Tuning a nanobody against a phage gp6-like head-tail connector protein

The starting design was a 120-residue nanobody set against the helices and loops of a phage gp6-like head-tail connector protein from Comamonadaceae. Every structure here was modeled, and every binding outcome is a prediction rather than a measurement.

Target sequence: MTIISIEEARHHLRVEPDYPAEQVLPYLEGAESLAQRYLNRRVFATQAELDVARQSMVASLQTAAEARDDALEAARQVADCVAREMLTKQAHAIYADAVAEQRRVARGMVIEPHVRNGILLILGHLDENRETVARGISVADLPMGAIYFLRPSRVDWGI

Starting nanobody: EVQLVESGGGLVQAGGSLRLSCAASGFTFPIIFSYWYRQAPGKEREWVAAISSSGSTLYADSVKGRFTISRDNSKNTVYLQMNSLKPEDTAVYYCNVDALRDDGLILDYWGQGTQVTVSS

This is the structural model for those sequences.
């Protein structure tokens, strides 16, 4: 589910209240994902949702570790040296991505007005640039107005 | 070693100009956003200007029209051109950058700061 209601997203885009959800939802989900990646944090609509996500972290990491170990064992069965090395690196990279995601959950937050504003600005940007969205969007492409709102809540993974 | 080194600070009369530089070295991940902050004695550090890797800029209201942030890709250096300086611009100015690590984490780095003093 989205952090920001689809009704609020429609209002921000200045579309009719019955504007098709499928025309909004992918951009809203994209905006929320980009904001969370910039923040280095997961954002939740409610405290209860944040608490549930934190309670699930250990299980999520255990599942990811098991998947990595299975992939490493499968890689050991590959005779070609180059292919074996590639599959080994892939298993570790996928696990590292899973760990990074759980770090965002650990440092998660309940949505605040400035984060809401940042997400809505990204939404407007993605809506105006639909061709760029089809090519893939990175945090580096975020509009500076959104960065202004999001940066105060960003956390650094540094020590 | 990753380093951000600010330079160009100093003493200047009100109405004067200074150009600050921030030279980045040792980065193994791309810098995607660069910022200038400042901190006057006894006050909180405040944001001044930002520039993206694509060249988009944003300014604090207190400096709009007087300050210009820019960058030189060939030198990996960010500049702050400060015109029409006022005594309230007196502060230590800090360079700050966001680097995008290949696992998707964003790391920020800070320079040591350069003093700007504007006399009346």
């Amino acid at each position: 589910m989205t952090i920001i209601s689809i009704e609020e997203a429609r209002h921000h885009l200045r579309v009719e209240p019955d504007y098709p959800a499928e025309q909004v939802l992918p951009y809203l989900e994209g905006a929320e994902s980009l904001a969370q990646r910039y923040l280095n944090r997961r954002v939740f609509a409610t405290q209860a949702e944040l608490d549930v996500a934190r309670q699930s972290m250990v299980a999520s990491l255990q599942t990811a570790a098991e998947a990595r170990d299975d992939a490493l064992e499968a890689a050991r069965q590959v005779a070609d040296c180059v292919a074996r090395e590639m599959l080994t690196k892939q298993a570790h990279a996928i696990y590292a991505d899973a760990v990074a995601e759980q770090r965002r959950v650990a440092r998660g937050m309940v949505i605040e007005p400035h984060v809401r504003n940042g997400i809505l600005l990204i939404l407007g940007h993605l809506d105006e640039n639909r061709e760029t969205v089809a090519r893939g969007i990175s945090v580096a492409d975020l509009p500076m107005g959104a960065i202004y709102f999001l940066r105060p809540s960003r956390v650094d993974w540094g020590i | 070693e990753v380093q951000l080194v600010e330079s160009g600070g100093g003493l200047v009369q009100a109405g004067g100009s200074l150009r600050l530089s921030c030279a980045a070295s040792g980065f193994t991940f791309p810098i995607i956003f660069s910022y200038w902050y400042r901190q006057a004695p006894g006050k909180e550090r405040e944001w001044v200007a930002a520039i993206s890797s694509s060249g988009s800029t944003l300014y604090a209201d207190s400096v709009k029209g007087r300050f210009t942030i820019s960058r030189d890709n060939s030198k990996n250096t960010v500049y702050l051109q400060m015109n029409s300086l006022k005594p309230e611009d007196t502060a230590v100015y800090y360079c700050n950058v966001d680097a995008l690590r290949d696992d998707g984490l964003i790391l920020d780095y800070w320079g040591q700061g350069t003093q700007v003093t504007v006399s009346s």

Numbering runs sequentially along each chain, with no antibody scheme. The target's Arg151 was surrounded by binder Tyr35, Tyr37, Asn96, Asp98 and Asp108. Binder Phe33, Trp47 and Leu58 covered a greasy patch around target Met144, Ile147 and Tyr148, while Ile106 in CDR3 rested on target Tyr38 and Val139. Each candidate was built on the working design, the best so far, and only winners' mutations were kept.

Honestly, the first candidate, Ala50→Asp/Arg101→Leu/Leu107→Phe, looked like a step backward in predicted binding. It had no reliable pose to inspect. Binder Arg101 and Leu107 had lacked steady contacts, but Ala50 had grazed target Met144, so a charge beside that hydrophobic residue may have hurt.

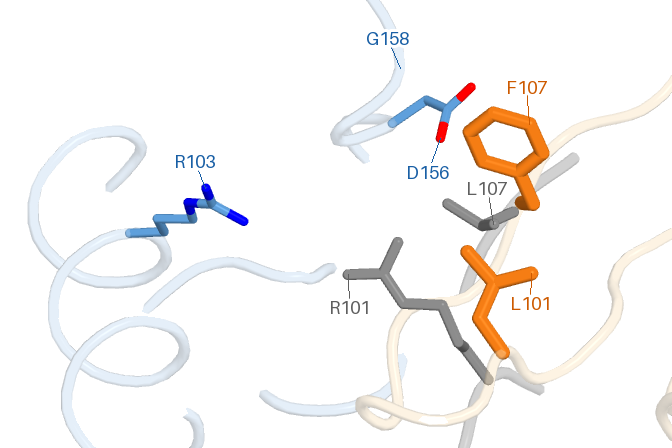
Leu107→Phe and Arg101→Leu overlaid on the earlier pose, with old side chains gray, new ones orange, and target Arg103, Asp156 and Gly158 blue. Dashes in these pictures mark polar contacts in a single prediction; a bond that most other predictions lack is treated as absent in the text.

Ser52→Met/Asp103→Met/Ile106→Leu was predicted to make the nanobody bind far worse, and its placement became uncertain. Binder Ser52 had leaned on target Met144, and Ile106 had supplemented its packing with a backbone hydrogen bond to target Asn40. Extra bulk at 52 or altered branching at 106 could have spoiled the fit.

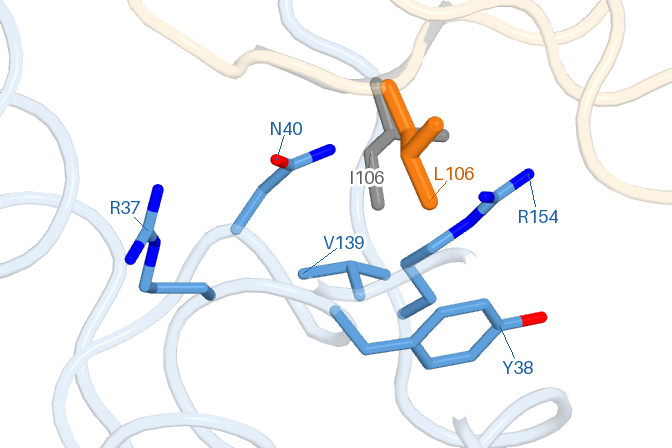
Ile106→Leu overlaid on the earlier pose, near target Tyr38, Asn40 and Val139.

The Tyr35→Phe/Ile106→Arg form was expected to grip much less tightly. No trustworthy pose emerged. The mutations removed a hydrogen-bonding hydroxyl and put a charge where the binder had packed against target Tyr38 and Val139, and this candidate alone could not separate those effects.

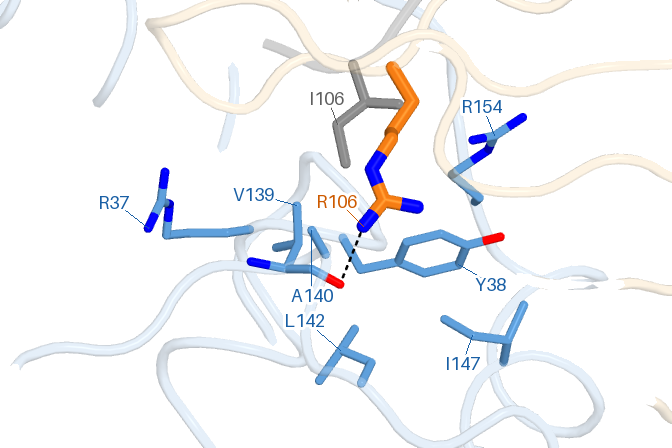
Ile106→Arg with target Tyr38, Val139 and Arg154.

The modeled interaction of Tyr35→Phe/Thr57→Tyr/Asp98→Glu gained a lot of strength, and this became the working design. Binder Phe35 lost the hydrogen bonds to target Tyr38 and Arg151 but still lay against the arginine. Binder Glu98 kept the hydrogen bond to target Tyr38 and salt bridges to Arg151 and Arg154, while its longer chain added packing on Tyr38 and Arg154. In CDR2, Tyr57 only brushed target Met144, but Ala50 now packed against that methionine and Ser56 hydrogen-bonded to its backbone. Glutamate's reach plausibly helped, though the credit belongs to the set.

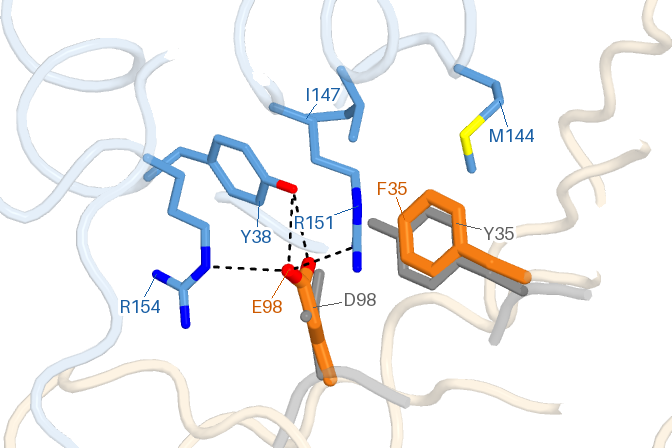
Asp98→Glu and Tyr35→Phe with target Tyr38, Arg151 and Arg154.

The Ser54→Trp/Asn96→Asp mutant looked like a big step backward in the prediction. Binder Trp54 settled against target Ala140 and Asp141, and Asp96 turned a hydrogen bond with target Arg151 into a salt bridge. Those contacts sound favorable and do not explain the loss.

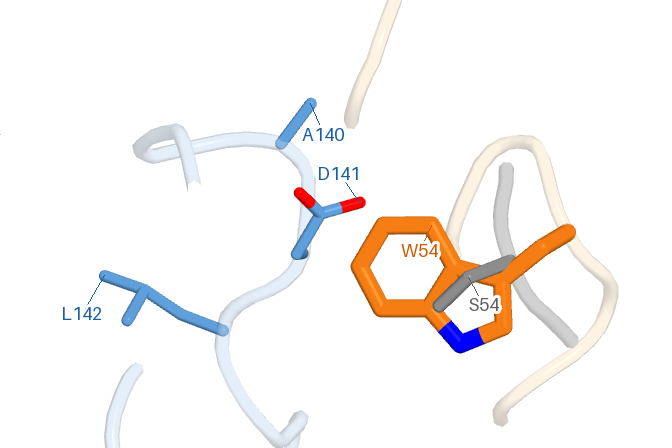
Ser54→Trp with target Ala140, Asp141 and Leu142.

Phe35→Tyr/Tyr57→Phe/Leu58→Glu made computed binding much worse. The restored binder Tyr35 did not recover its hydrogen bonds, and position 57 stayed marginal. Binder Glu58 touched target Met144 and Gly145 but gave up leucine's contact with Tyr148, suggesting that a carboxylate suited this patch poorly.

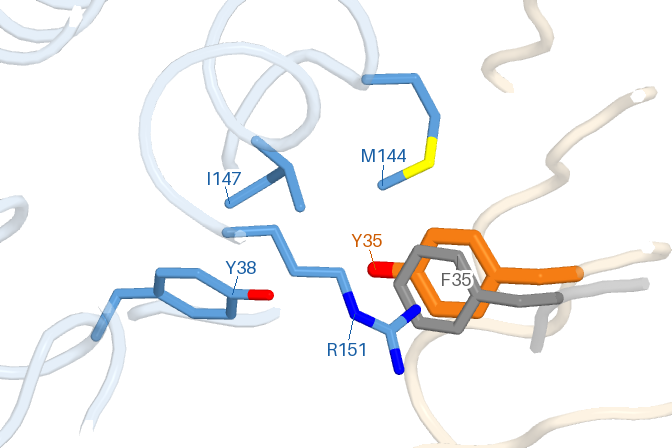
Phe35→Tyr with target Tyr38, Ile147 and Arg151.

The Ser56→Gly/Tyr57→Thr/Glu98→Asp form had a far looser predicted grip. Binder Asp98 still reached target Tyr38 and Arg151 but lost the Arg154 salt bridge and the extra packing. Binder Gly56 had no hydroxyl to offer the backbone of target Met144, whose packing partner shifted from binder Ala50 to Ser52. Either missing bond could have mattered.

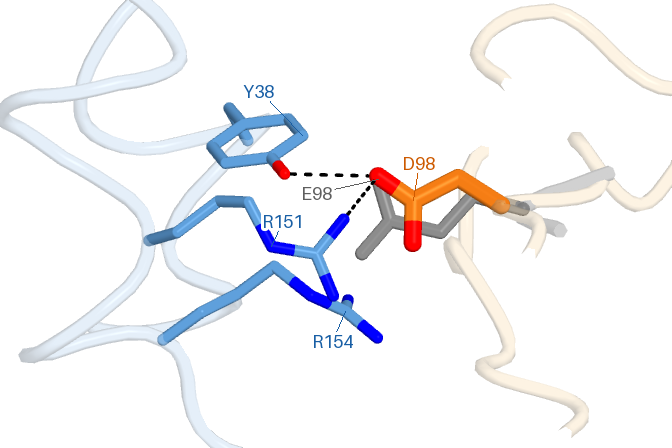
Glu98→Asp with target Tyr38, Arg151 and Arg154.

The interaction computed for Phe33→Leu/Ser52→Asp/Asp108→Asn lost a great deal of strength, leaving no dependable pose. Binder Phe33 had spanned target Tyr38, Val139, Met144 and Ile147, and Asp108 had paired with target Arg151 and Arg154. Losing that ring, losing that charge and adding an acid near Met144 were all possible causes.

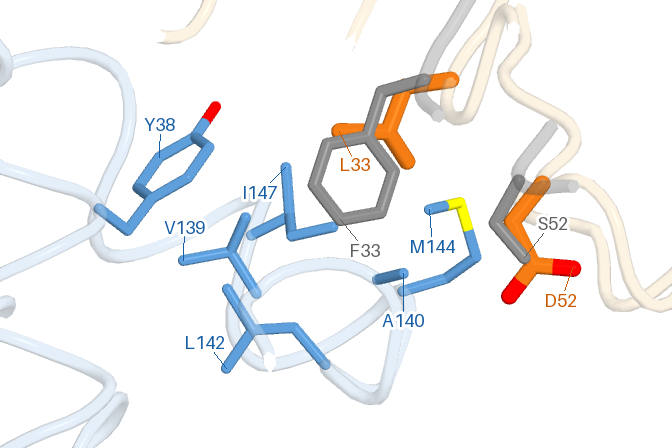
Phe33→Leu and Ser52→Asp with target Tyr38, Met144 and Ile147.

Honestly, the Ile51→Leu/Ser52→Arg mutant looked like a setback when modeled. Binder Leu51 remained peripheral, while Arg52 hydrogen-bonded to the target backbone at Asp141 and Leu142. However, binder Ala50 and Ser56 lost their hold on target Met144, so the long arginine may have displaced more useful contacts.

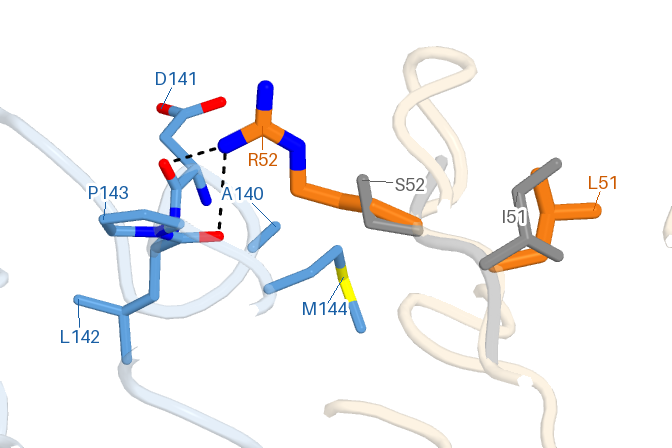
Ser52→Arg and Ile51→Leu with target Asp141, Leu142 and Met144.

Leu107→Pro/Asp108→Glu was predicted to make the nanobody bind better, and both mutations joined the working design. Binder Pro107 packed against target Trp157, whereas leucine had only skimmed that loop. Binder Glu108 kept both arginine salt bridges and still sat near the like charge of target Asp156. Proline may also have stiffened CDR3, but neither mutation was tested alone.

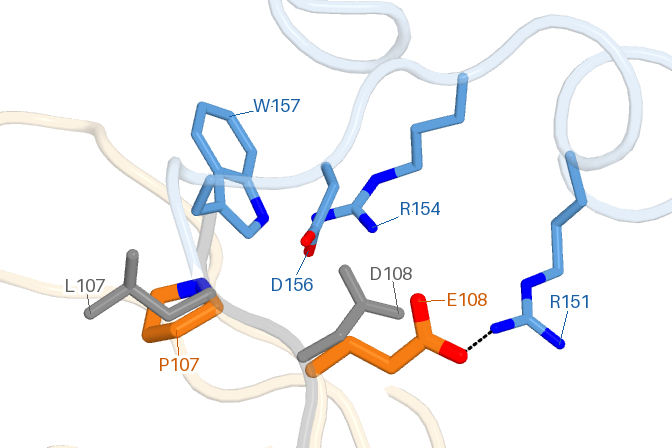
Asp108→Glu and Leu107→Pro with target Arg151, Arg154, Asp156 and Trp157.

The Tyr57→Ala/Asn96→Trp/Leu105→Ile form was expected to hold less tightly. Binder Ile105 stayed on target Trp157, and Ala57 gave up only a glancing contact. Binder Trp96 lost the hydrogen bond to target Arg151, a plausible cost even though binder Tyr37 gained packing there.

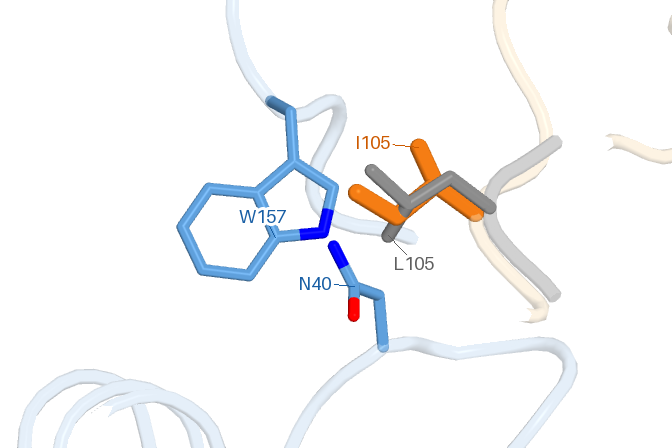
Leu105→Ile with target Asn40 and Trp157.

The modeled interaction of Ile51→Tyr/Ile106→Pro weakened sharply, with no convincing pose. Binder Ile106 had by now been nestled among target Tyr38, Val139, Arg154 and Trp157, making backbone hydrogen bonds to the latter two. Proline lacks an amide hydrogen and restricts the backbone, which could have disrupted this, though bulky binder Tyr51 may have contributed.

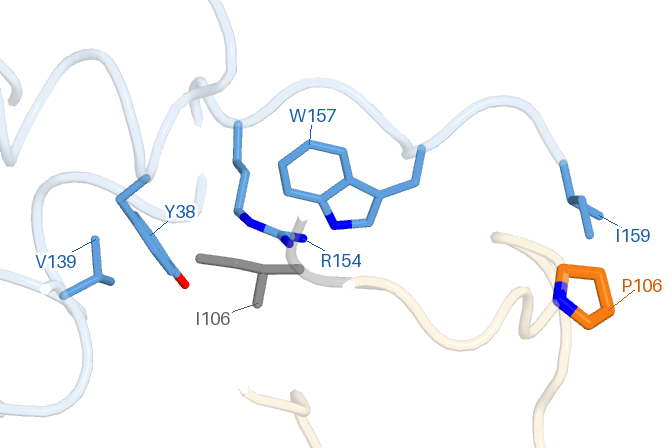
Ile106→Pro overlaid on the earlier pose, near target Tyr38, Val139, Arg154 and Trp157.

The Ala50→Met/Ile51→Met/Pro107→Met mutant looked like a step down in predicted affinity. Binder Met50 reached target Tyr148, and Met51 stayed marginal. Meanwhile, binder Met107 only grazed target Trp157, and Ser56 lost its bond to target Met144. Those losses may have outweighed the added packing.

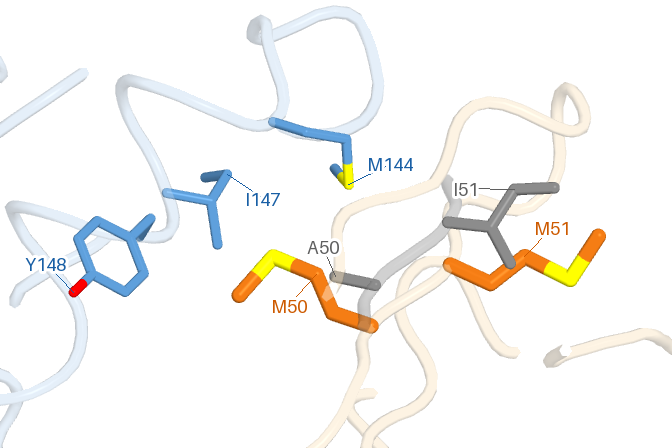
Ala50→Met and Ile51→Met with target Met144, Ile147 and Tyr148.

Leu58→His/Leu105→Ser made computed binding better, so both were carried forward. Binder His58 retained target Met144 and Tyr148 and added Gly145, perhaps because a flat ring fitted that helix surface. The smaller binder Ser105 still touched target Trp157. Elsewhere, binder Trp47 gained packing on target Met144, and binder Gly104 and Glu108 formed backbone hydrogen bonds to target Arg37 and Asp156, respectively. Either mutation could have driven the gain.

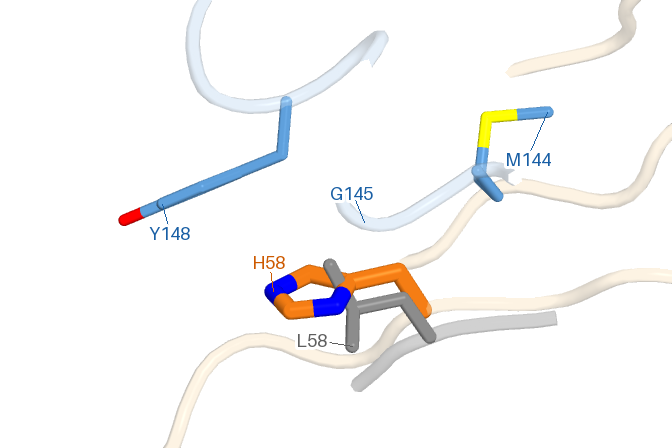
Leu58→His with target Met144, Gly145 and Tyr148.

The Ser52→Glu/Ser105→Asn form was predicted to grip far less tightly. Binder Asn105 stayed against target Trp157 and Glu52 pressed on target Met144, but binder Trp47 and Ser56 lost their contacts with that methionine, and Phe33 came off target Ala140. A larger, charged residue at 52 may have unsettled its neighbors.

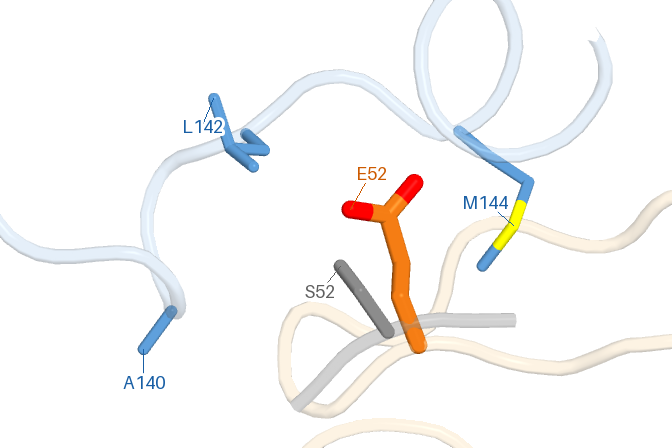
Ser52→Glu with target Ala140, Leu142 and Met144.

The interaction modeled for Phe35→Glu/Glu108→Gln lost much of its strength, and the binder could not be placed reliably. Binder Phe35 had rested on target Ile147 and Arg151, while Glu108 had bridged to target Arg151 and Arg154. The pair probably sacrificed both hydrophobic packing and a well-placed charge.

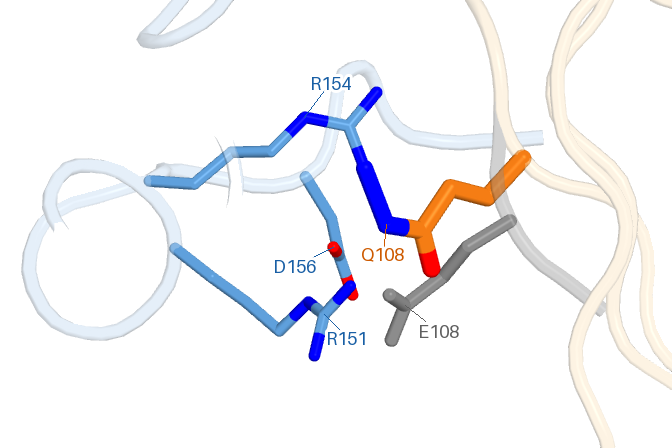
Glu108→Gln with target Arg151, Arg154 and Asp156.

The best design overall carried Tyr35→Phe/Thr57→Tyr/Leu58→His/Asp98→Glu/Leu105→Ser/Leu107→Pro/Asp108→Glu. It had a confidently modeled interface and was predicted to bind far better than the start.

Final nanobody: EVQLVESGGGLVQAGGSLRLSCAASGFTFPIIFSFWYRQAPGKEREWVAAISSSGSYHYADSVKGRFTISRDNSKNTVYLQMNSLKPEDTAVYYCNVEALRDDGSIPEYWGQGTQVTVSS

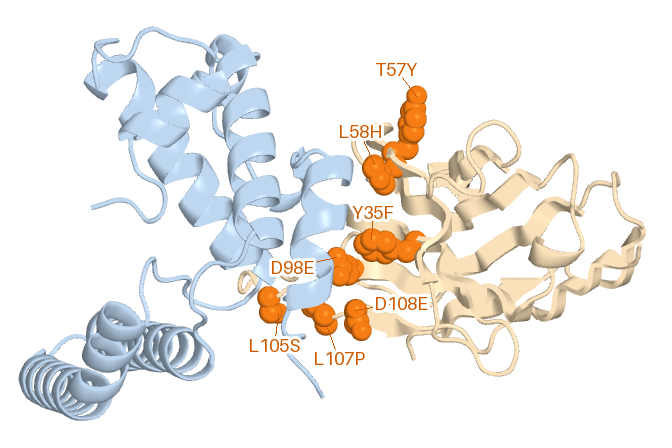
The final complex, with the target pale blue, the binder pale orange and the mutated side chains as orange spheres.

For this target, the predictions favor glutamates at binder positions 98 and 108 to engage target Arg151 and Arg154, supported by hydrogen bonds from binder Tyr37 and a neutral Asn96. They favor rings at binder positions 33, 35, 47 and 58 over the target's Met144, Ile147 and Tyr148 patch, with small residues at 50 and 52 and serine at 56. In CDR3, they favor Ile106 against target Tyr38 and Val139, flanked by Ser105 and Pro107. They argue against acids or extra bulk at 50 and 52, an acid at 58, replacing Ile106 and neutralizing 108. Because mutations always came in groups, each of these preferences remains an inference.